The target was an ATP-NAD kinase from Actinomycetes.

Target sequence: MGEVVAGIVANPASGQDIRRLVTQASAVPVEEKANLVRRLLSAFAVTGVERTLLSTDLGGISAAVLHDLGREPLPQVEFCDEDTLTGTAQDTVNAVRRMVDAGAGVIVCLGGDGTARVAAKACGDVPLLALPTGTNNAFPQAGEATVAGLAAGMVASGQVDADLVTQRVSMLEVVTKNRREIALVDVAVSMNKHVGAKALWDPTALTELYCTFAEPDGIGLSSIAGQLCPSSRSSADGVALQLGPVESSAYVVHAAIAPGVVRPVGVRGWGVLRPGVRVDLAAGGGVIAVDGERELELKNGEGAYVELRADGPWCVDVRAAMAEAATQGLLRSAATSGTAEKGRSHGRCAG

Starting binder sequence: SERAERRRKTLEEIRELLQQVVDEGVPRTLIVRVHYKLDSGEPAELTLIFRVSGPNTARRTRDFMVDFLELAKDFDIDVELELR

Modelled complex:
Amino acid sequence: MGEVVAGIVANPASGQDIRRLVTQASAVPVEEKANLVRRLLSAFAVTGVERTLLSTDLGGISAAVLHDLGREPLPQVEFCDEDTLTGTAQDTVNAVRRMVDAGAGVIVCLGGDGTARVAAKACGDVPLLALPTGTNNAFPQAGEATVAGLAAGMVASGQVDADLVTQRVSMLEVVTKNRREIALVDVAVSMNKHVGAKALWDPTALTELYCTFAEPDGIGLSSIAGQLCPSSRSSADGVALQLGPVESSAYVVHAAIAPGVVRPVGVRGWGVLRPGVRVDLAAGGGVIAVDGERELELKNGEGAYVELRADGPWCVDVRAAMAEAATQGLLRSAATSGTAEKGRSHGRCAG
Amino acid sequence: SERAERRRKTLEEIRELLQQVVDEGVPRTLIVRVHYKLDSGEPAELTLIFRVSGPNTARRTRDFMVDFLELAKDFDIDVELELR
């Protein structure tokens, strides 16, 4: 058995808006990410992770590494980035590939849907665990980083059976003339060619929505489907929706499309999306948003399709991992011996 | 102080090792072993591993260690360096 290795990856470039937030609240965002890394490293040490590979774009990592100095041992920390960083998602892909090549048993993603999507491109069969630390957090399920770190560490060390505590999720593939992209959660089609990030909070321009899963308590565009036709993350099937004006739709859903944003969305119809079936997107031009991002622009008459694929990444189920640990007693020690052992030759027990 | 002088000497040694890697033009690994004590008094070691493959990784490594040693100034640590 080789060394127990884990990876932690974050979005190295979260866009200009995130840079502005980091600059304006520089101490808070930097300290927040460093705090998450600290919690993960502490949990990794407890669960037998020996070496942790990190991407280099996380400010405050020196503080994270030092915070627990003197209180508990830490795993080895290795920085795995290339000499030249592009400042794009390619840096994340390269880091994930190095983690896989180093034999990482788990990769934790900091940054939400976009970071998880990019990691999924390179992680192969290595389980992912996504923390909800980005702007869009529909895909991440883990809530608290320390508990997530315990789950991830036990998966990496093999203390829990990965088959019991990971699940393979579906993904969507969008194919245009010149590009292929994946989505972990949803693909949305908008007729408005000049929408910024704010258009994702205004669903009136959206005409089609395709979801890999749709949870009733979900956040993001897939929440529209979550209240009409919920679909589990473990389902091989997804959901396809036709959207339209509220006043002329068959249904209106008050959808939680972003934190603090609940909007009425008109749904004209929906159906099951089967794996392997190519669905042609409308040829009227517009923008295809992948996982709540503006990703692909279509010219009028340009063809595109979406296909649900059953071969998405393996994802750690934190609740399942922690439940399995409880069943096996991995995070506890027996302190009590039987009465017969207490009553041996040396005992003067009352009773 | 003696701790401040040890930190300065450690940083100078790191700078020299990193410059050596950049001058050679061949990727190397800098291993930084930080020896300290847990609150219980038991000895412990933190290992930091830097893959130095060019001038940019050398600069990032130096910058990390500058920050690390400044933050660690109140800790009683010994630093051992190894270039592989």

All structures and binding effects described here were predicted by computer, not measured in a laboratory.

## Variant 1: L46H/I49M

Both swaps fell on the binder's second strand. L46 rested against target V65, L69 and L74, while I49 touched target Q76 and E78 and made backbone hydrogen bonds to V77 and F79.

The pair was predicted to be harmless, and the starting binder remained the working design. H46 lost L69 and M49 lost Q76, but the backbone bonds survived, suggesting that the strand pairing mattered more than these side-chain contacts.

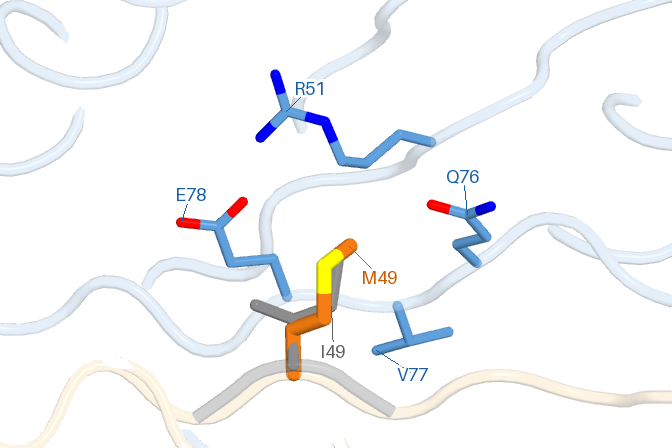
Binder I49M near target R51, Q76, V77 and E78, with the old side chain gray, the new one orange and target residues blue. Throughout, dashed lines are the polar contacts of just the one model drawn; the text counts only contacts that most of the models share.

## Variant 2: G54H/F64N

The binder's loop residue G54 hydrogen-bonded through its backbone to target D83. F64, on the second helix, lay against target I61, S62 and F79.

Predicted affinity decreased sharply. H54 still reached D83, but binder N56 lost its hold on that residue, and N64 only grazed target S62. Either the disturbed loop or the loss of a large hydrophobic ring could have been responsible.

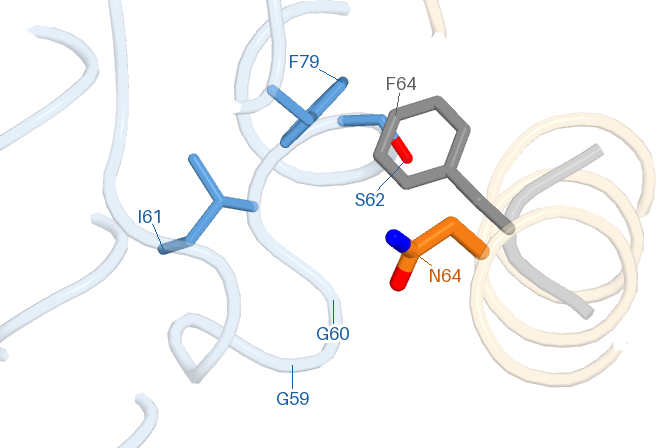
Binder F64N with target G59, G60, I61, S62 and F79.

## Variant 3: I49Y/N56H

Binder I49 lay over target Q76 and E78. N56, early in the second helix, bonded to target D83 through both backbone and side chain.

This variant came out far behind in the prediction. Y49 gained contact with target R51 and a hydrogen bond to Q76, while H56 lost the side-chain bond to D83. That loss may have outweighed the gains, or tyrosine may have fitted poorly.

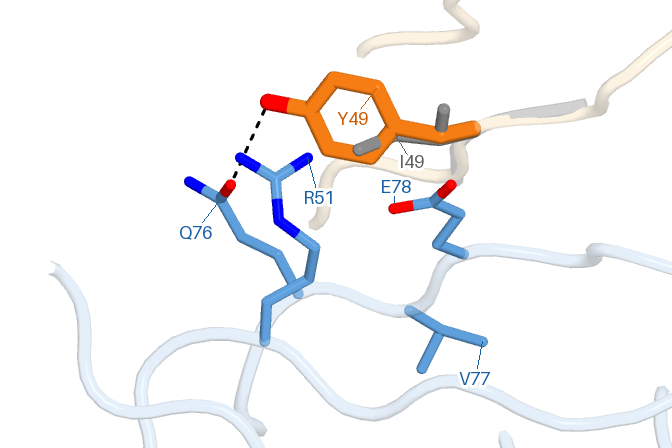
Binder I49Y with target R51, Q76, V77 and E78.

## Variant 4: G54D

This swap gave an acidic side chain to the binder glycine that bonded to target D83.

It was predicted to weaken binding greatly, and no reliable bound arrangement emerged. Repulsion between the aspartates was a plausible cause, as was the loss of glycine's backbone freedom.

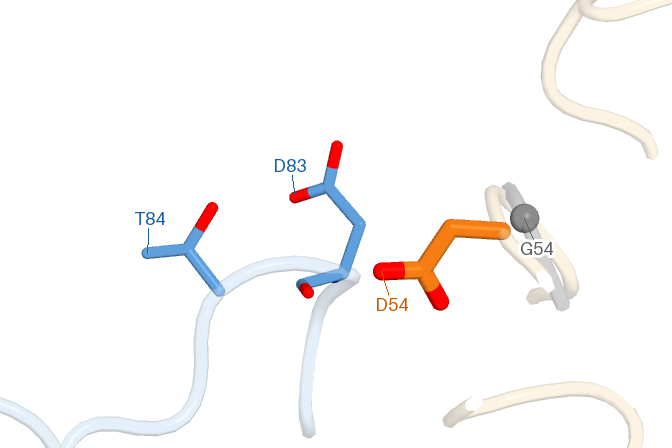
Binder G54D beside target D83 and T84.

## Variant 5: R51Y/G54H

Binder R51, on the second strand, touched target E78 but also sat near the like charge of target R98. G54 bonded to target D83.

Predicted affinity decreased. Y51 only brushed target F79 and R98. With H54 present, binder N56 again lost its original bonds to D83, though other bonds formed there. A rearranged loop may have masked any benefit from removing the charge.

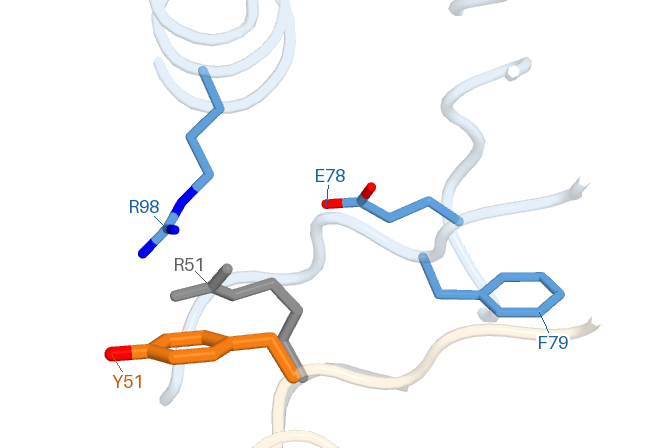
Binder R51Y with target E78, F79 and R98.

## Variant 6: Y36W

Y36, on the binder's first strand, leaned against target L69 and G70.

The swap left predicted binding about the same and was not kept. W36 lost G70 but still touched L69 and hydrogen-bonded to its backbone, apparently an even trade.

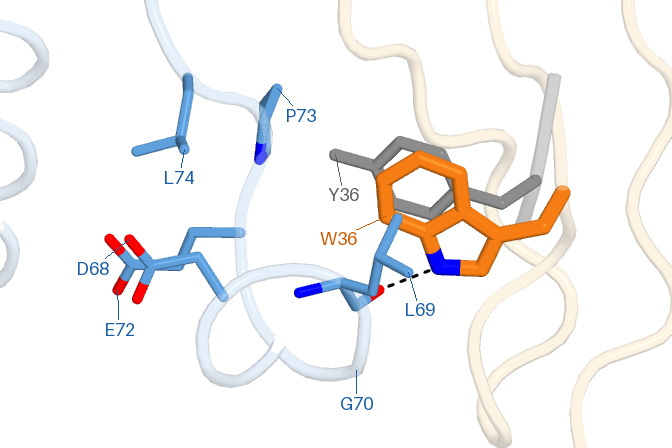
Binder Y36W with target D68, L69, G70, E72, P73 and L74.

## Variant 7: R51L/P55K

Binder R51 touched target E78 and lay close to R98. P55, at the start of the second helix, had only glancing contact with target D83.

The pair was predicted to strengthen binding and became the working design. L51 made little contact with target F79 and R98, K55 remained marginal at D83, and binder F68 gained contact with target S62. Relief of the arginine repulsion was a likely explanation, although neither swap was tried alone.

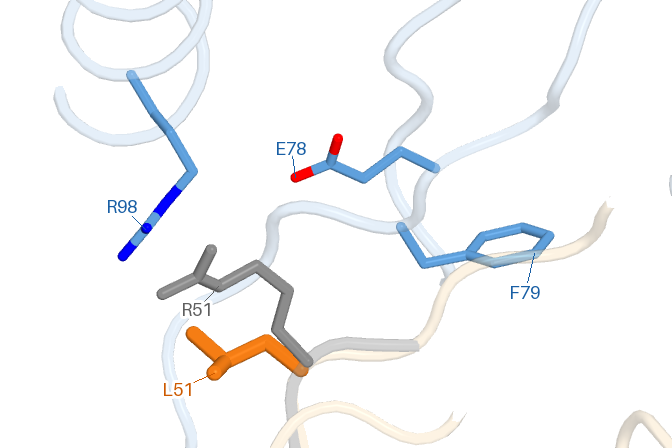
Binder R51L with target E78, F79 and R98.

## Variant 8: L38G/D67S

L38, on the binder's first strand, nestled against target G70, E72 and P73. D67, on the second helix, just reached target S62.

The variant was predicted to be very harmful, and its position on the target was uncertain. Glycine removed the leucine's packing surface and may have loosened the strand, but D67S could also have contributed.

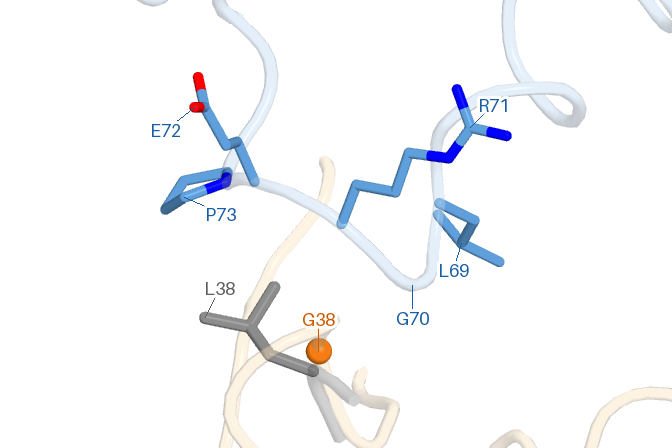
Binder L38G, overlaid on the earlier design's pose, with target L69, G70, R71, E72 and P73.

## Variant 9: F75R

F75 sat in a binder loop and touched target L69.

Predicted affinity increased, and F75R joined the working design. R75 kept the L69 contact and added a hydrogen bond to the backbone of target L66. Arginine probably suited this spot because its long hydrocarbon stem could cover leucine while its tip reached a carbonyl.

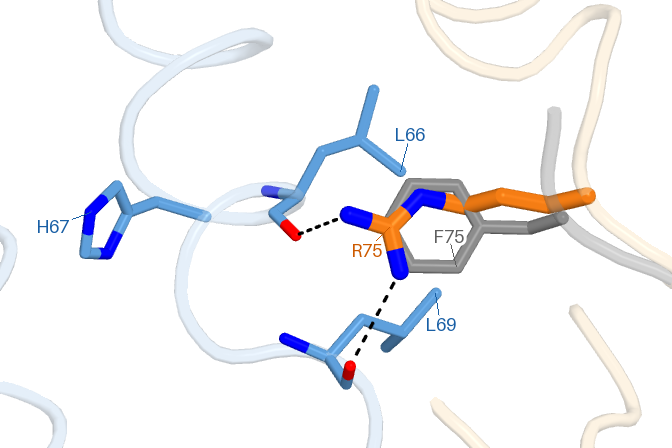
Binder F75R with target L66, H67 and L69.

## Variant 10: T47S/K55P

Binder T47, on the second strand, touched target Q76 and paired with the V77 backbone. K55, which scarcely met target D83, reverted to proline.

The prediction was essentially level, so the working design stood. S47 kept both interactions, although binder L46 lost target V65 and L74. The painless return of proline hinted that R51L had supplied the earlier gain.

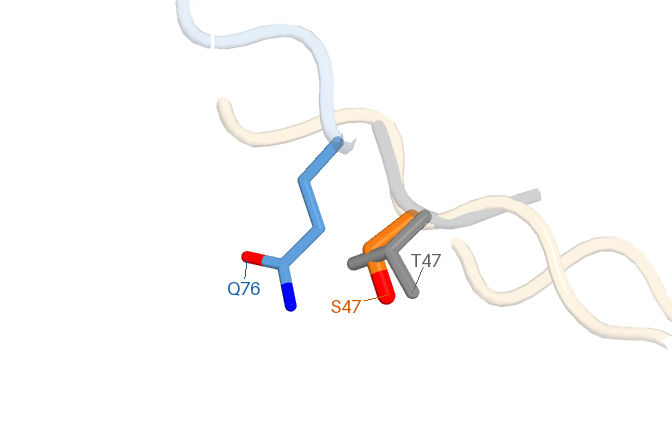
Binder T47S beside target Q76.

## Variant 11: I49P

Binder I49 joined its strand to the target's through backbone bonds with V77 and F79.

Proline here was predicted to weaken binding severely. It still touched target Q76 and E78, but the backbone bonds vanished, as did binder R75's bond to target L66. Proline has no amide hydrogen to donate and bends strands, which probably broke the pairing.

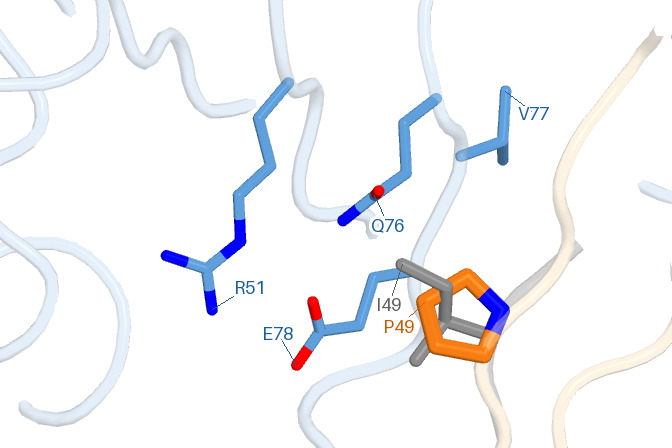
Binder I49P with target R51, Q76, V77 and E78.

## Variant 12: K55L

Binder K55 lay at the fringe of target D83.

Predicted affinity hardly moved, and lysine stayed. L55 gained a backbone bond to D83 while binder N56 lost its side-chain bond there. The lysine's charge appeared dispensable.

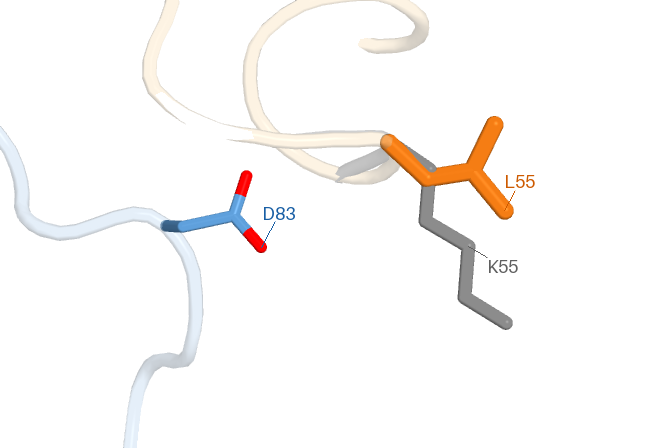
Binder K55L beside target D83.

## Variant 13: F50Y/F64L

Both binder phenylalanines met target F79, F50 from the second strand and F64 from the second helix. In the working design, F64 also covered target L58, I61 and S62.

This pair came out behind in the prediction. Both new residues kept F79, but L64 gave up L58, I61 and S62 while picking up target T56. Leucine probably filled this patch less well, though the hydroxyl of Y50 may also have been unwelcome.

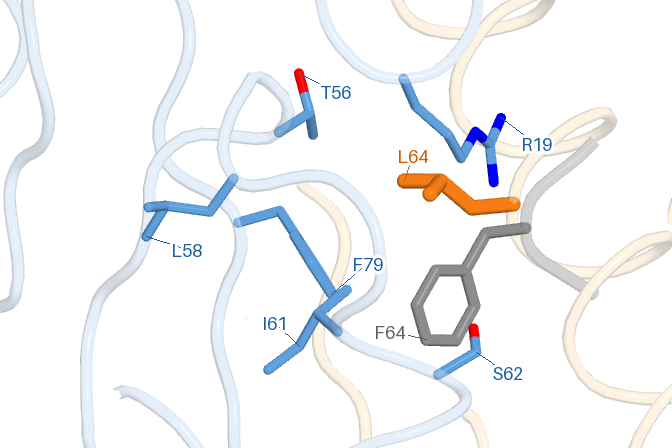
Binder F64L with target R19, T56, L58, I61, S62 and F79.

## Variant 14: I49Y/F50W

Binder I49 rested on target Q76 and E78, and its neighbor F50 on target F79.

Predicted affinity fell steeply. The strand pairing persisted, Y49 bonded to Q76 and W50 still met F79, while binder R75 lost target L69. These contacts did not readily explain so large a drop.

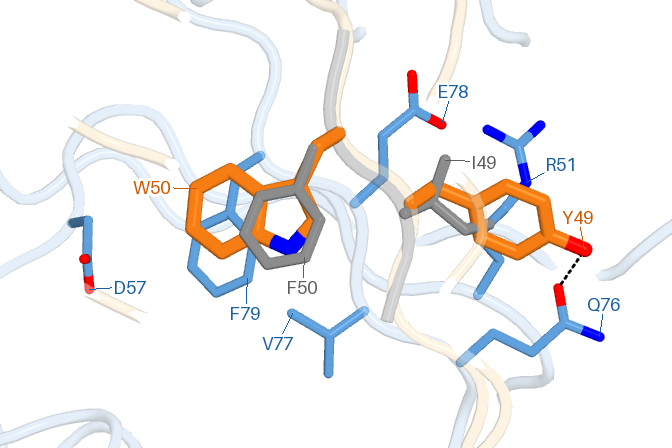
Binder I49Y/F50W with target R51, D57, Q76, V77, E78 and F79.

## What the target wants

The best design, from variant 9, carried R51L/P55K/F75R and came out far ahead of the starting binder in the prediction.

Final binder sequence: SERAERRRKTLEEIRELLQQVVDEGVPRTLIVRVHYKLDSGEPAELTLIFLVSGKNTARRTRDFMVDFLELAKDRDIDVELELR

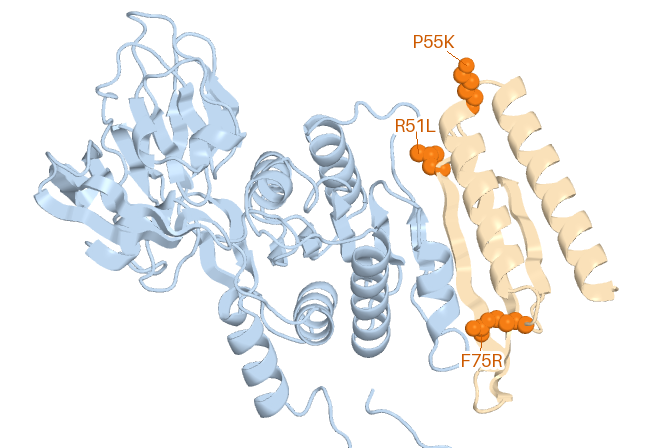
The final complex, with the target pale blue, the binder pale orange and side chains that differ from the start as orange spheres.

The predictions favor a binder strand whose positions 47 and 49 pair with the backbone of target V77 and F79. Isoleucine or methionine suited position 49. Proline there should be avoided, and both variants containing tyrosine there fared badly.

Around target D83, they favor keeping binder G54, whose every replacement came in a losing variant, along with the hydrogen-bonding N56, T57 and R60. An acid at 54 looked especially unsuitable, whereas position 55 was permissive.

For packing, they favor binder L38 against the target's G70–P73 loop and phenylalanines at 50 and 64 against target F79, though these were only changed in pairs. Binder F68 and L71 covered target S62 and L66 and were never varied. Finally, the predictions favor an uncharged residue such as leucine at binder position 51, near target R98, and arginine at 75, where it could both touch target L69 and bond to the L66 backbone.